Reshaping a minibinder for N-(5'-phosphoribosyl)anthranilate isomerase

The target is N-(5'-phosphoribosyl)anthranilate isomerase from a Gemmatimonadota bacterium: MLIKICCIQSEGEVEMALAAGATHPGLVASTPSGPGPIPDERIASLVRVLPAHATPVLLTSRTHPEQIIQHVRSTGARAVQIVQEVPVAVRNAVRGALPGVDILQVVHIIGPESLEEARRASVASDYVLLDSGRPSATTRELGGTGHTHDWAVSARIVSEVQVPVFLAGGLKPEKVGEAVRAVGPAGVALGES

The starting minibinder is: MKYKDLTEEDKSLVASYLALLIFKERDPEGFKKGEKIFREQLKKNPESKKRIEKYLKSVKFLF

Predicted starting complex, target first:
Amino acid sequence: MLIKICCIQSEGEVEMALAAGATHPGLVASTPSGPGPIPDERIASLVRVLPAHATPVLLTSRTHPEQIIQHVRSTGARAVQIVQEVPVAVRNAVRGALPGVDILQVVHIIGPESLEEARRASVASDYVLLDSGRPSATTRELGGTGHTHDWAVSARIVSEVQVPVFLAGGLKPEKVGEAVRAVGPAGVALGES
Amino acid sequence: MKYKDLTEEDKSLVASYLALLIFKERDPEGFKKGEKIFREQLKKNPESKKRIEKYLKSVKFLF
Repeated sequence: MLIKICCIQSEGEVEMALAAGATHPGLVASTPSGPGPIPDERIASLVRVLPAHATPVLLTSRTHPEQIIQHVRSTGARAVQIVQEVPVAVRNAVRGALPGVDILQVVHIIGPESLEEARRASVASDYVLLDSGRPSATTRELGGTGHTHDWAVSARIVSEVQVPVFLAGGLKPEKVGEAVRAVGPAGVALGES
Repeated sequence: MKYKDLTEEDKSLVASYLALLIFKERDPEGFKKGEKIFREQLKKNPESKKRIEKYLKSVKFLF
């Protein structure tokens, strides 16, 4: 199983993550809000001390291909997580400019329509990453079982797309084992709550 | 016990506990609650509990 640990901020945190089997340390670039952002210079310094078998993942909110390309180059990350939906042409441009850098395209699971978004997201991506813990107006209130439908959609995505899938979105100890069993993902993504 | 000897579900549960440990200093109350829940999850599957606890002892450098 691939293990991504997001919101890493220090060498000590990287060391703990790798020692416990993490494969993909997540490094969050500056964002308007949210946990774990660090300056690009700090990201670059963490990447330089990582062993070759680790895959540091830059999380970027940039959507323009030249901005994404420059962001990866300036940090030296070995993968990029594109947080927002972008056209396939953007991922094609990034892939063309950055051979050997993995592309993780985020899909926010909001209901059955997310399956078609995941199909699009899988094109020109090395991975799809499913954020199944994000509430939305289209998820509808599910009578106290509000996350069960997200796992069914996520499991369909895993079976239908041609790339490995990370399952993310508030995977806590009480649910992570059941989620992995229900969805069958290639990996899990965990982070600061 | 080596990481490769864990089941995929074991690995996911270990990873969830690891996230709590990594962020303990930034969120000590979240760690306290999450550790309790992690221990309760281990009780539900004695064979998983045995594997995970043996693995965590083998990589114990945190205290």

All structures and binding outcomes here are computed estimates, and none has been measured.

What happens when the binder's first helix takes E8Y, A15Q and F23Y together? Predicted affinity is far lower, so the starting design remains the reference, the best design so far. There, E8 hydrogen-bonds to the backbone of target M1, A15 rests against target I3, and F23 meets target I5, C7, G191 and E192. The variant cannot be placed reliably. Every swap adds bulk, which suggests crowding, but none can be blamed alone.

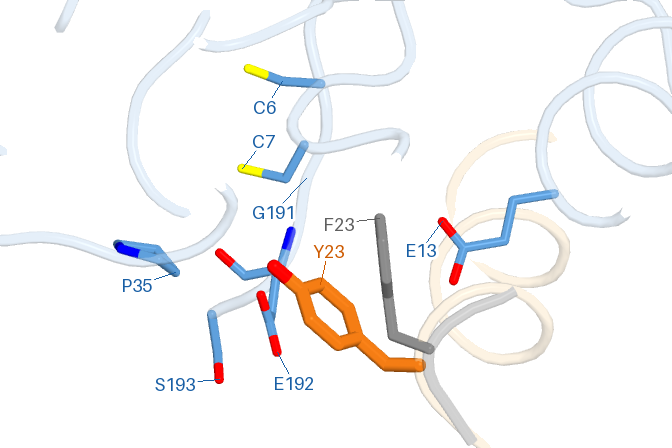
F23Y is laid onto the earlier pose near target C7, G191 and E192, with the old side chain gray, the new one orange and target residues blue. Here and below, any dashes link polar atoms that lie close in one sampled model; the text counts only contacts that most of the models share.

How does K11S, also in the first helix, fare on its own? It ranks far lower. Binder K11 only grazes target M1 and I3, yet with serine no dependable bound arrangement emerges. The contacts do not explain so large a loss, though serine's poorer tendency to form a helix may contribute.

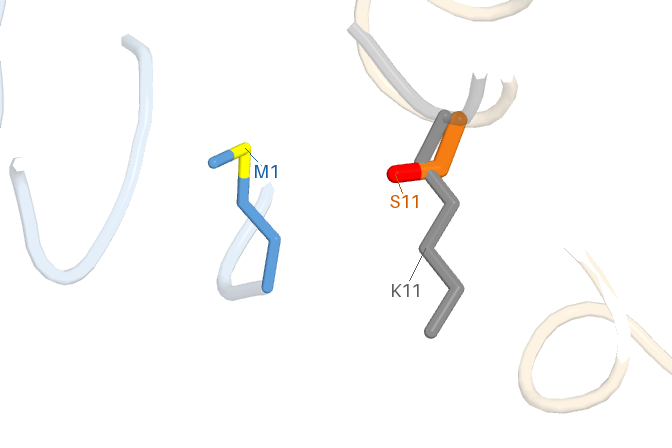
K11S is shown beside target M1.

What does I22L do further along that helix? The modelled interaction gets weaker. Binder I22 lies against target E13, M16 and A17, whereas leucine trades A17 for I5. Binder L20 and L21 also gain contacts, to no net benefit. Isoleucine and leucine are the same size, so the position of the branch probably matters.

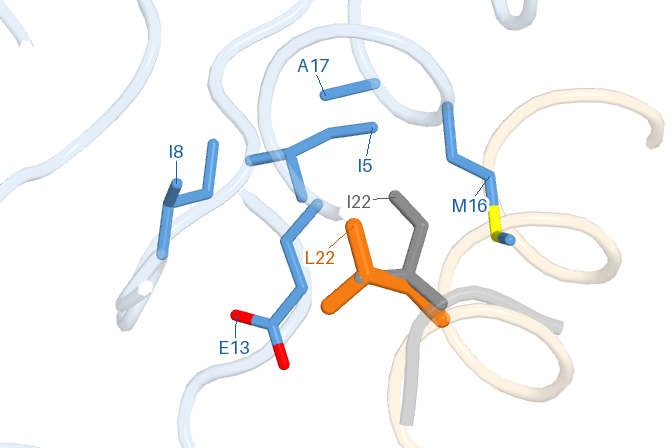
I22L appears among target I5, I8, E13, M16 and A17.

Where does a round combining E9D, K11M, L13H and L18I in the first helix land? It falls far below the reference, with no trustworthy placement. Beforehand, binder E9 forms a salt bridge with target R181, L13 touches target P173, and L18 sits against target I5, A17 and A20. A shorter acid might miss the arginine, and histidine may suit proline less than leucine does, but the effects cannot be separated.

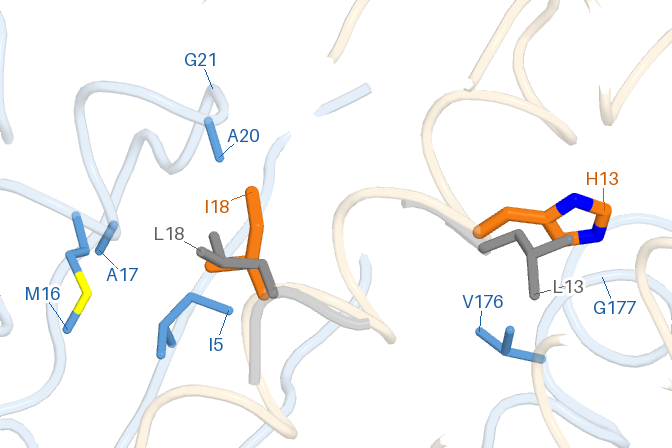
L18I and L13H are overlaid on the earlier pose, with target I5, A17, A20 and V176.

And what of I37Y, in the binder's second helix? It is predicted to weaken binding. Isoleucine touches target E174, and tyrosine adds target P173. Although some contacts appear elsewhere, binder F38 loses P173, while binder E8 and S12 lose their packing against target M1 and V176, respectively. The ring may be winning its place at the expense of other residues.

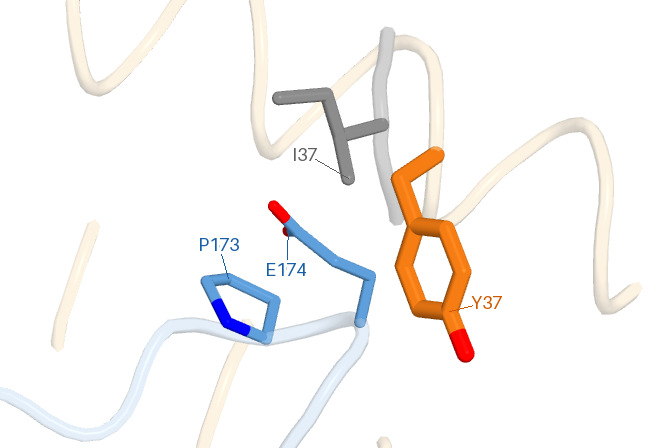
I37Y is drawn next to target P173 and E174.

What follows from E8D, near the start of the first helix? Predicted affinity is higher, and this design becomes the reference. Aspartate keeps the negative charge and still rests against target M1, although the hydrogen bond to that residue's backbone disappears. The bond seems dispensable, but the contacts do not reveal why the shorter side chain helps.

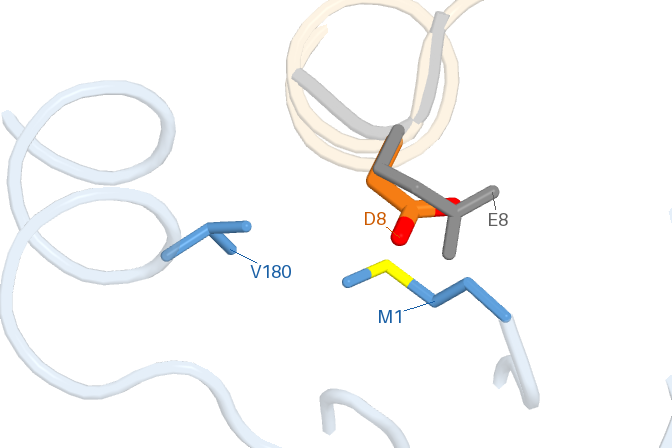
E8D is shown with target M1 and V180.

With D8 in place, how do L18A in the first helix and R39K and Q41E in the second perform? The modelled interaction gets much stronger, and all three swaps carry forward. Binder L18 presses against target I5, M16, A17 and A20, while alanine only skims I5 and A20. Position 39 has no lasting target contact either way, and position 41 keeps target E174 but gives up P173.

Meanwhile, binder E9, L13 and V14 gain contacts with target G177, V176 and A20, respectively, and binder Y55 loses a hydrogen bond to the A20 backbone. One reading is that removing leucine's bulk lets the first helix settle better, though no variant isolates that swap.

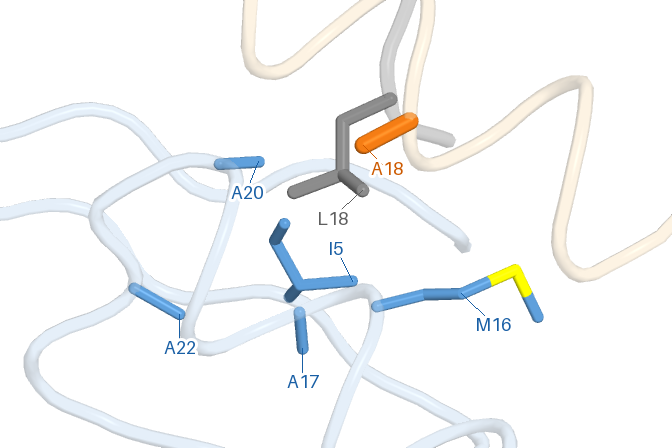
L18A faces target I5, M16, A17, A20 and A22.

What if this reference takes Y3A in the opening loop, plus D8S, V14T and I22M in the first helix? The result ranks far lower. Binder position 3 loses its hold on target G21, and the more polar T14 hardly reaches target A20, though S8 still touches target M1. Binder M22 keeps target E13 but exchanges M16 and A17 for I5 and I8. With binder F61 also leaving target A19, weaker packing along this stretch of the target is a plausible cause.

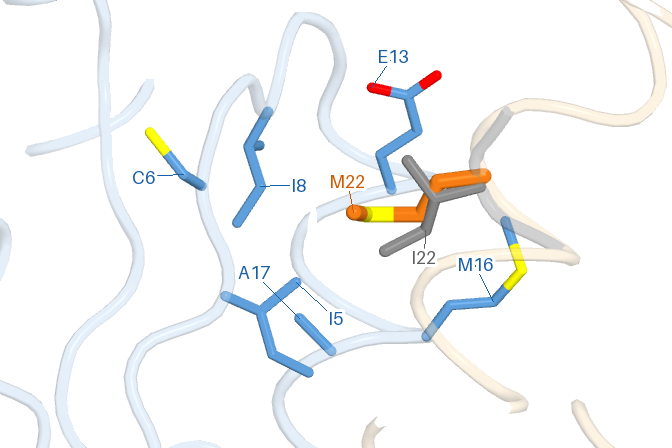
I22M is seen with target I5, I8, E13, M16 and A17.

How does the binder respond to A19H in its first helix? Predicted affinity is about the same, and the reference stands. Alanine just brushes target L190 and G191. Histidine makes fuller contact with both, but binder F23 loses G191, so the gain and loss may cancel.

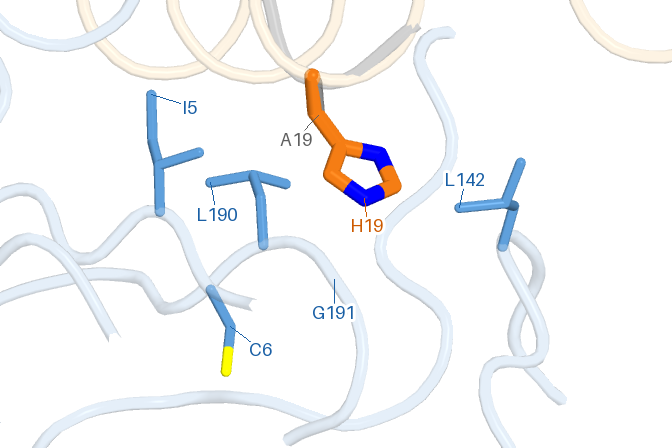
Binder swap A19H is shown near target I5, L190 and G191.

What comes of L13K, A18M, F38I and Y55F, spread across three binder helices? The set is predicted to weaken binding sharply, and it yields no reliable complex. In the reference, L13 covers target P173 and V176, F38 also meets P173, and Y55 hydrogen-bonds to the backbone of target A19. Lysine brings charge to a nonpolar patch, methionine restores bulk at 18, isoleucine removes an aromatic ring, and phenylalanine lacks tyrosine's hydroxyl. Any of these could contribute.

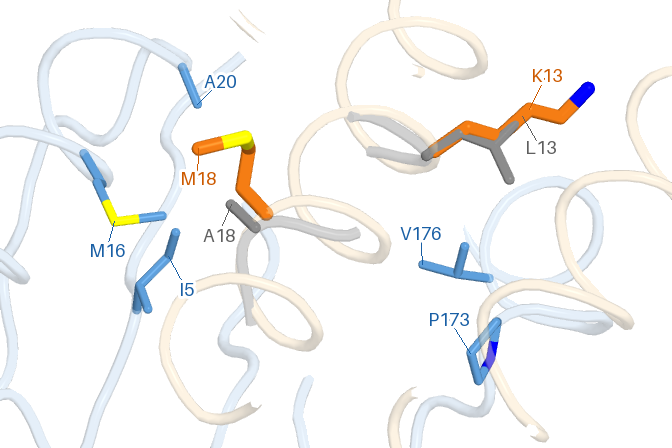
A18M and L13K appear with target I5, M16, A20, P173 and V176.

What is the effect of A15V alone, midway along the first helix? The design ranks far lower and has no convincing position on the target. Binder A15 nestles against target I3 and L190. Valine is also nonpolar, so the likely trouble is its wider, branched shape, which needs more room and is less comfortable in a helix.

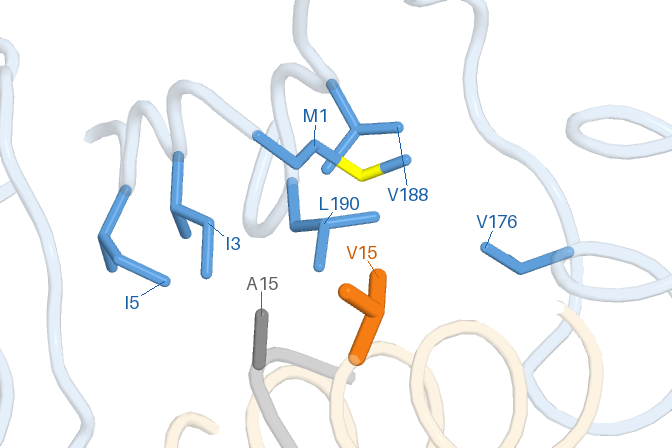
A15V is drawn among target I3, I5, V188 and L190.

How does a round of Y3H, S16V, L21E and R26M turn out? The modelled interaction gets much weaker, and the binder shifts on the target. Binder H3 adds a hydrogen bond to the backbone of target A20, and V16 reaches beyond target P173 to V176 and L190. However, binder E21 loses leucine's faint touch on target M16. Replacing R26 also removes hydrogen bonds to target Q9 and the C7 backbone, along with a salt bridge to target E13. Methionine cannot reproduce that polar network, whose loss may outweigh the gains.

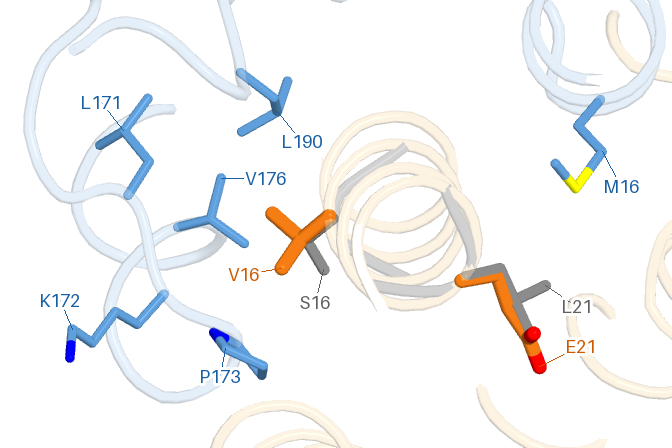
S16V and L21E are shown with target M16, P173, V176 and L190.

What about S12A, S16L and F23M in the first helix, with I37A in the second? Together they are predicted to strengthen binding, and they enter the reference. Where binder S16 touches only target P173, leucine spans K172, P173, V176 and L190. The other swaps do little to extend the interface: A12 loosens contact with target V176, M23 lets go of target C7 and G191, and A37 moves from target E174 to P173. Leucine's cover of a largely nonpolar patch is an appealing explanation, but it is not tested alone.

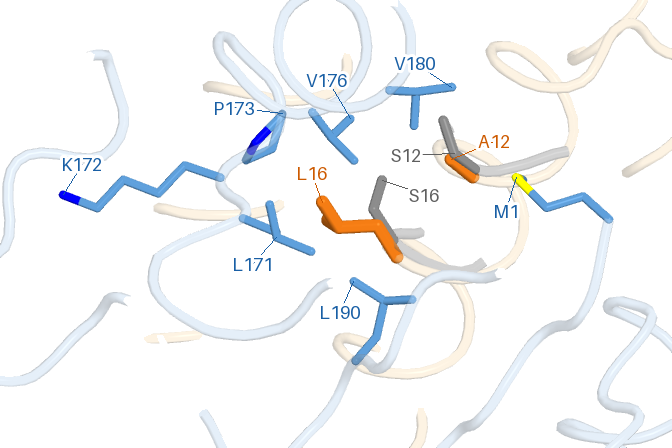
S16L and S12A appear beside target M1, K172, P173, V176 and L190.

From there, where do A15F, I22Q, R26N and A37Y lead? Predicted affinity is far lower, and the binder's placement becomes uncertain. Phenylalanine puts a large ring where alanine fits against target I3 and I5. Glutamine makes the contact with target M16 more polar, asparagine cannot form the salt bridge to target E13, and tyrosine adds bulk by target P173. Several penalties may be adding up.

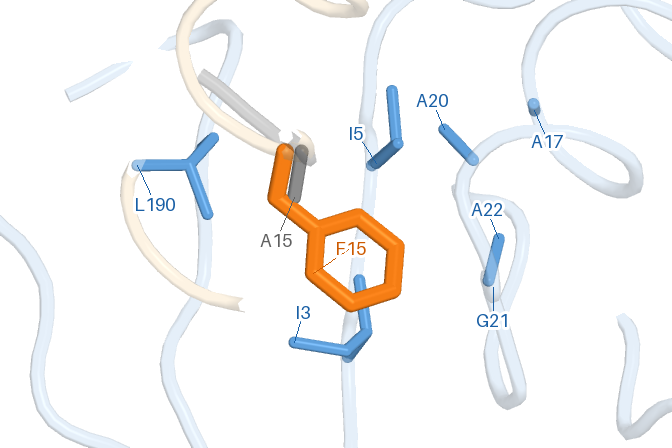
A15F is superimposed on the earlier pose near target I3, I5, A20 and L190.

How does binder swap A19Y compare with the reference? It ranks about level and is not kept. Alanine now touches target L190, and tyrosine extends that contact to target I5 and G191. As with histidine, there seems to be room for a ring, but the added contact brings no clear predicted benefit.

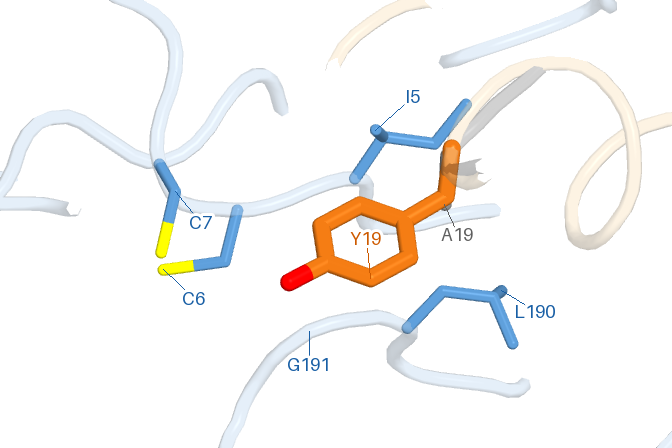
Binder swap A19Y is drawn with target I5, C6, C7, L190 and G191.

What does A15M do in the first helix? It makes the modelled interaction much weaker. Methionine keeps target I3 but leaves I5 for A20 and G21. Despite some gains elsewhere, binder V14 loses target A20 and binder A19 loses target L190. Since flexible, helix-friendly methionine fares badly just as valine does, limited space is the simplest inference.

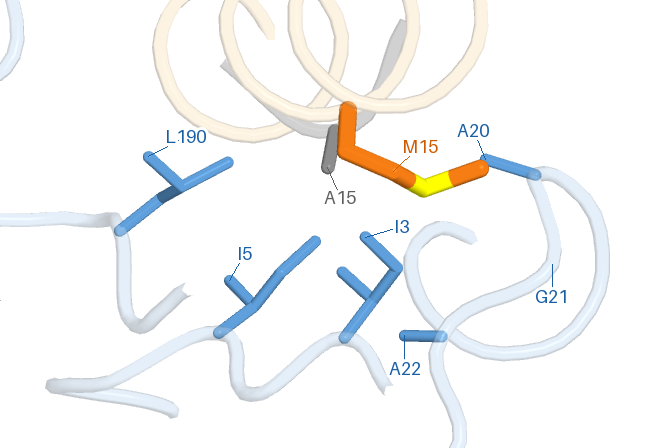
A15M is shown among target I3, I5, A20, G21 and L190.

What results from combining D8W, A15I, L16W and A37I? This variant ranks far lower, with no dependable bound structure. In the reference, D8 touches target M1, A15 meets target I3 and I5, and L16 and A37 share target P173. Every swap enlarges a contacting side chain. Isoleucine at 15 is a natural suspect after the single swaps there, so this round says little about the tryptophans.

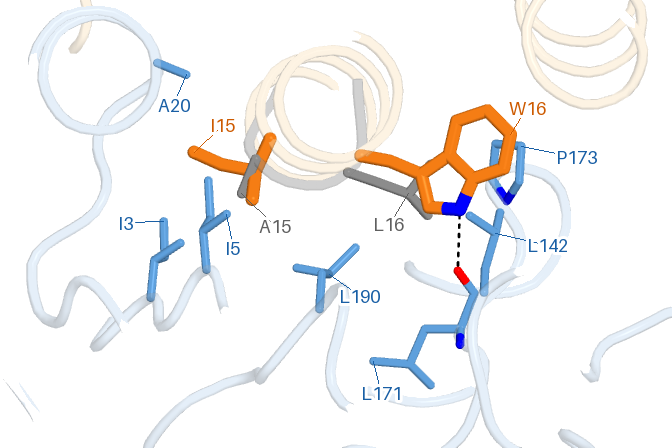
A15I and L16W appear with target I3, I5, L171, P173 and L190.

The best design overall carries E8D, S12A, S16L, L18A, F23M, I37A, R39K and Q41E. Its predicted affinity is far higher than that of the start, and its interface is modelled with confidence.

Its sequence is: MKYKDLTDEDKALVALYAALLIMKERDPEGFKKGEKAFKEELKKNPESKKRIEKYLKSVKFLF

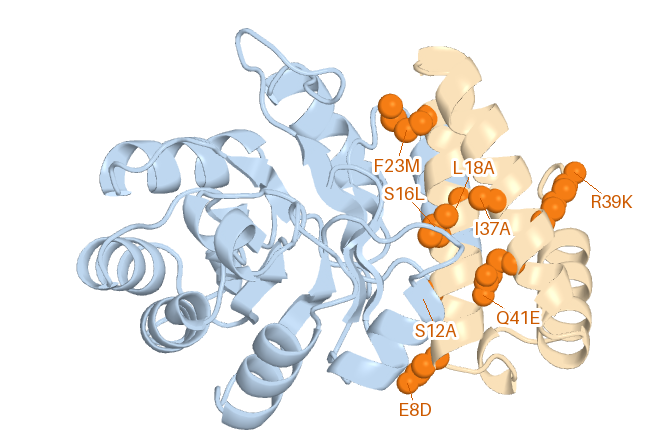
The whole final complex shows the target in pale blue and the binder in pale orange, with side chains that differ from the start as orange spheres.

The predictions favor a binder whose first helix carries most of the interface, with small side chains where it seems to lie closest to the target. The clearest case is alanine at 15, against target I3 and I5. Alanines at 12 and 18 and a leucine at 16, covering target P173, V176 and L190, are favored as parts of combined swaps. Isoleucine is preferred to leucine at 22, beside target E13 and M16, and nonpolar L13 and V14 meet target V176 and A20.

Around this core, the favored design pairs binder E9 with target R181, and binder R26 with target C7, Q9 and E13, while a short aspartate at 8 rests on target M1. Binder A37, F38 and E41 gather around target P173, and binder Y3, Y55, V59 and F61 line the target's stretch from M16 to G21. The predictions argue against enlarging binder position 15, placing serine at 11 or tyrosine at 37, and, less directly, giving up the salt bridges. A ring at binder position 19 is tolerated, but its extra contacts do not raise predicted affinity.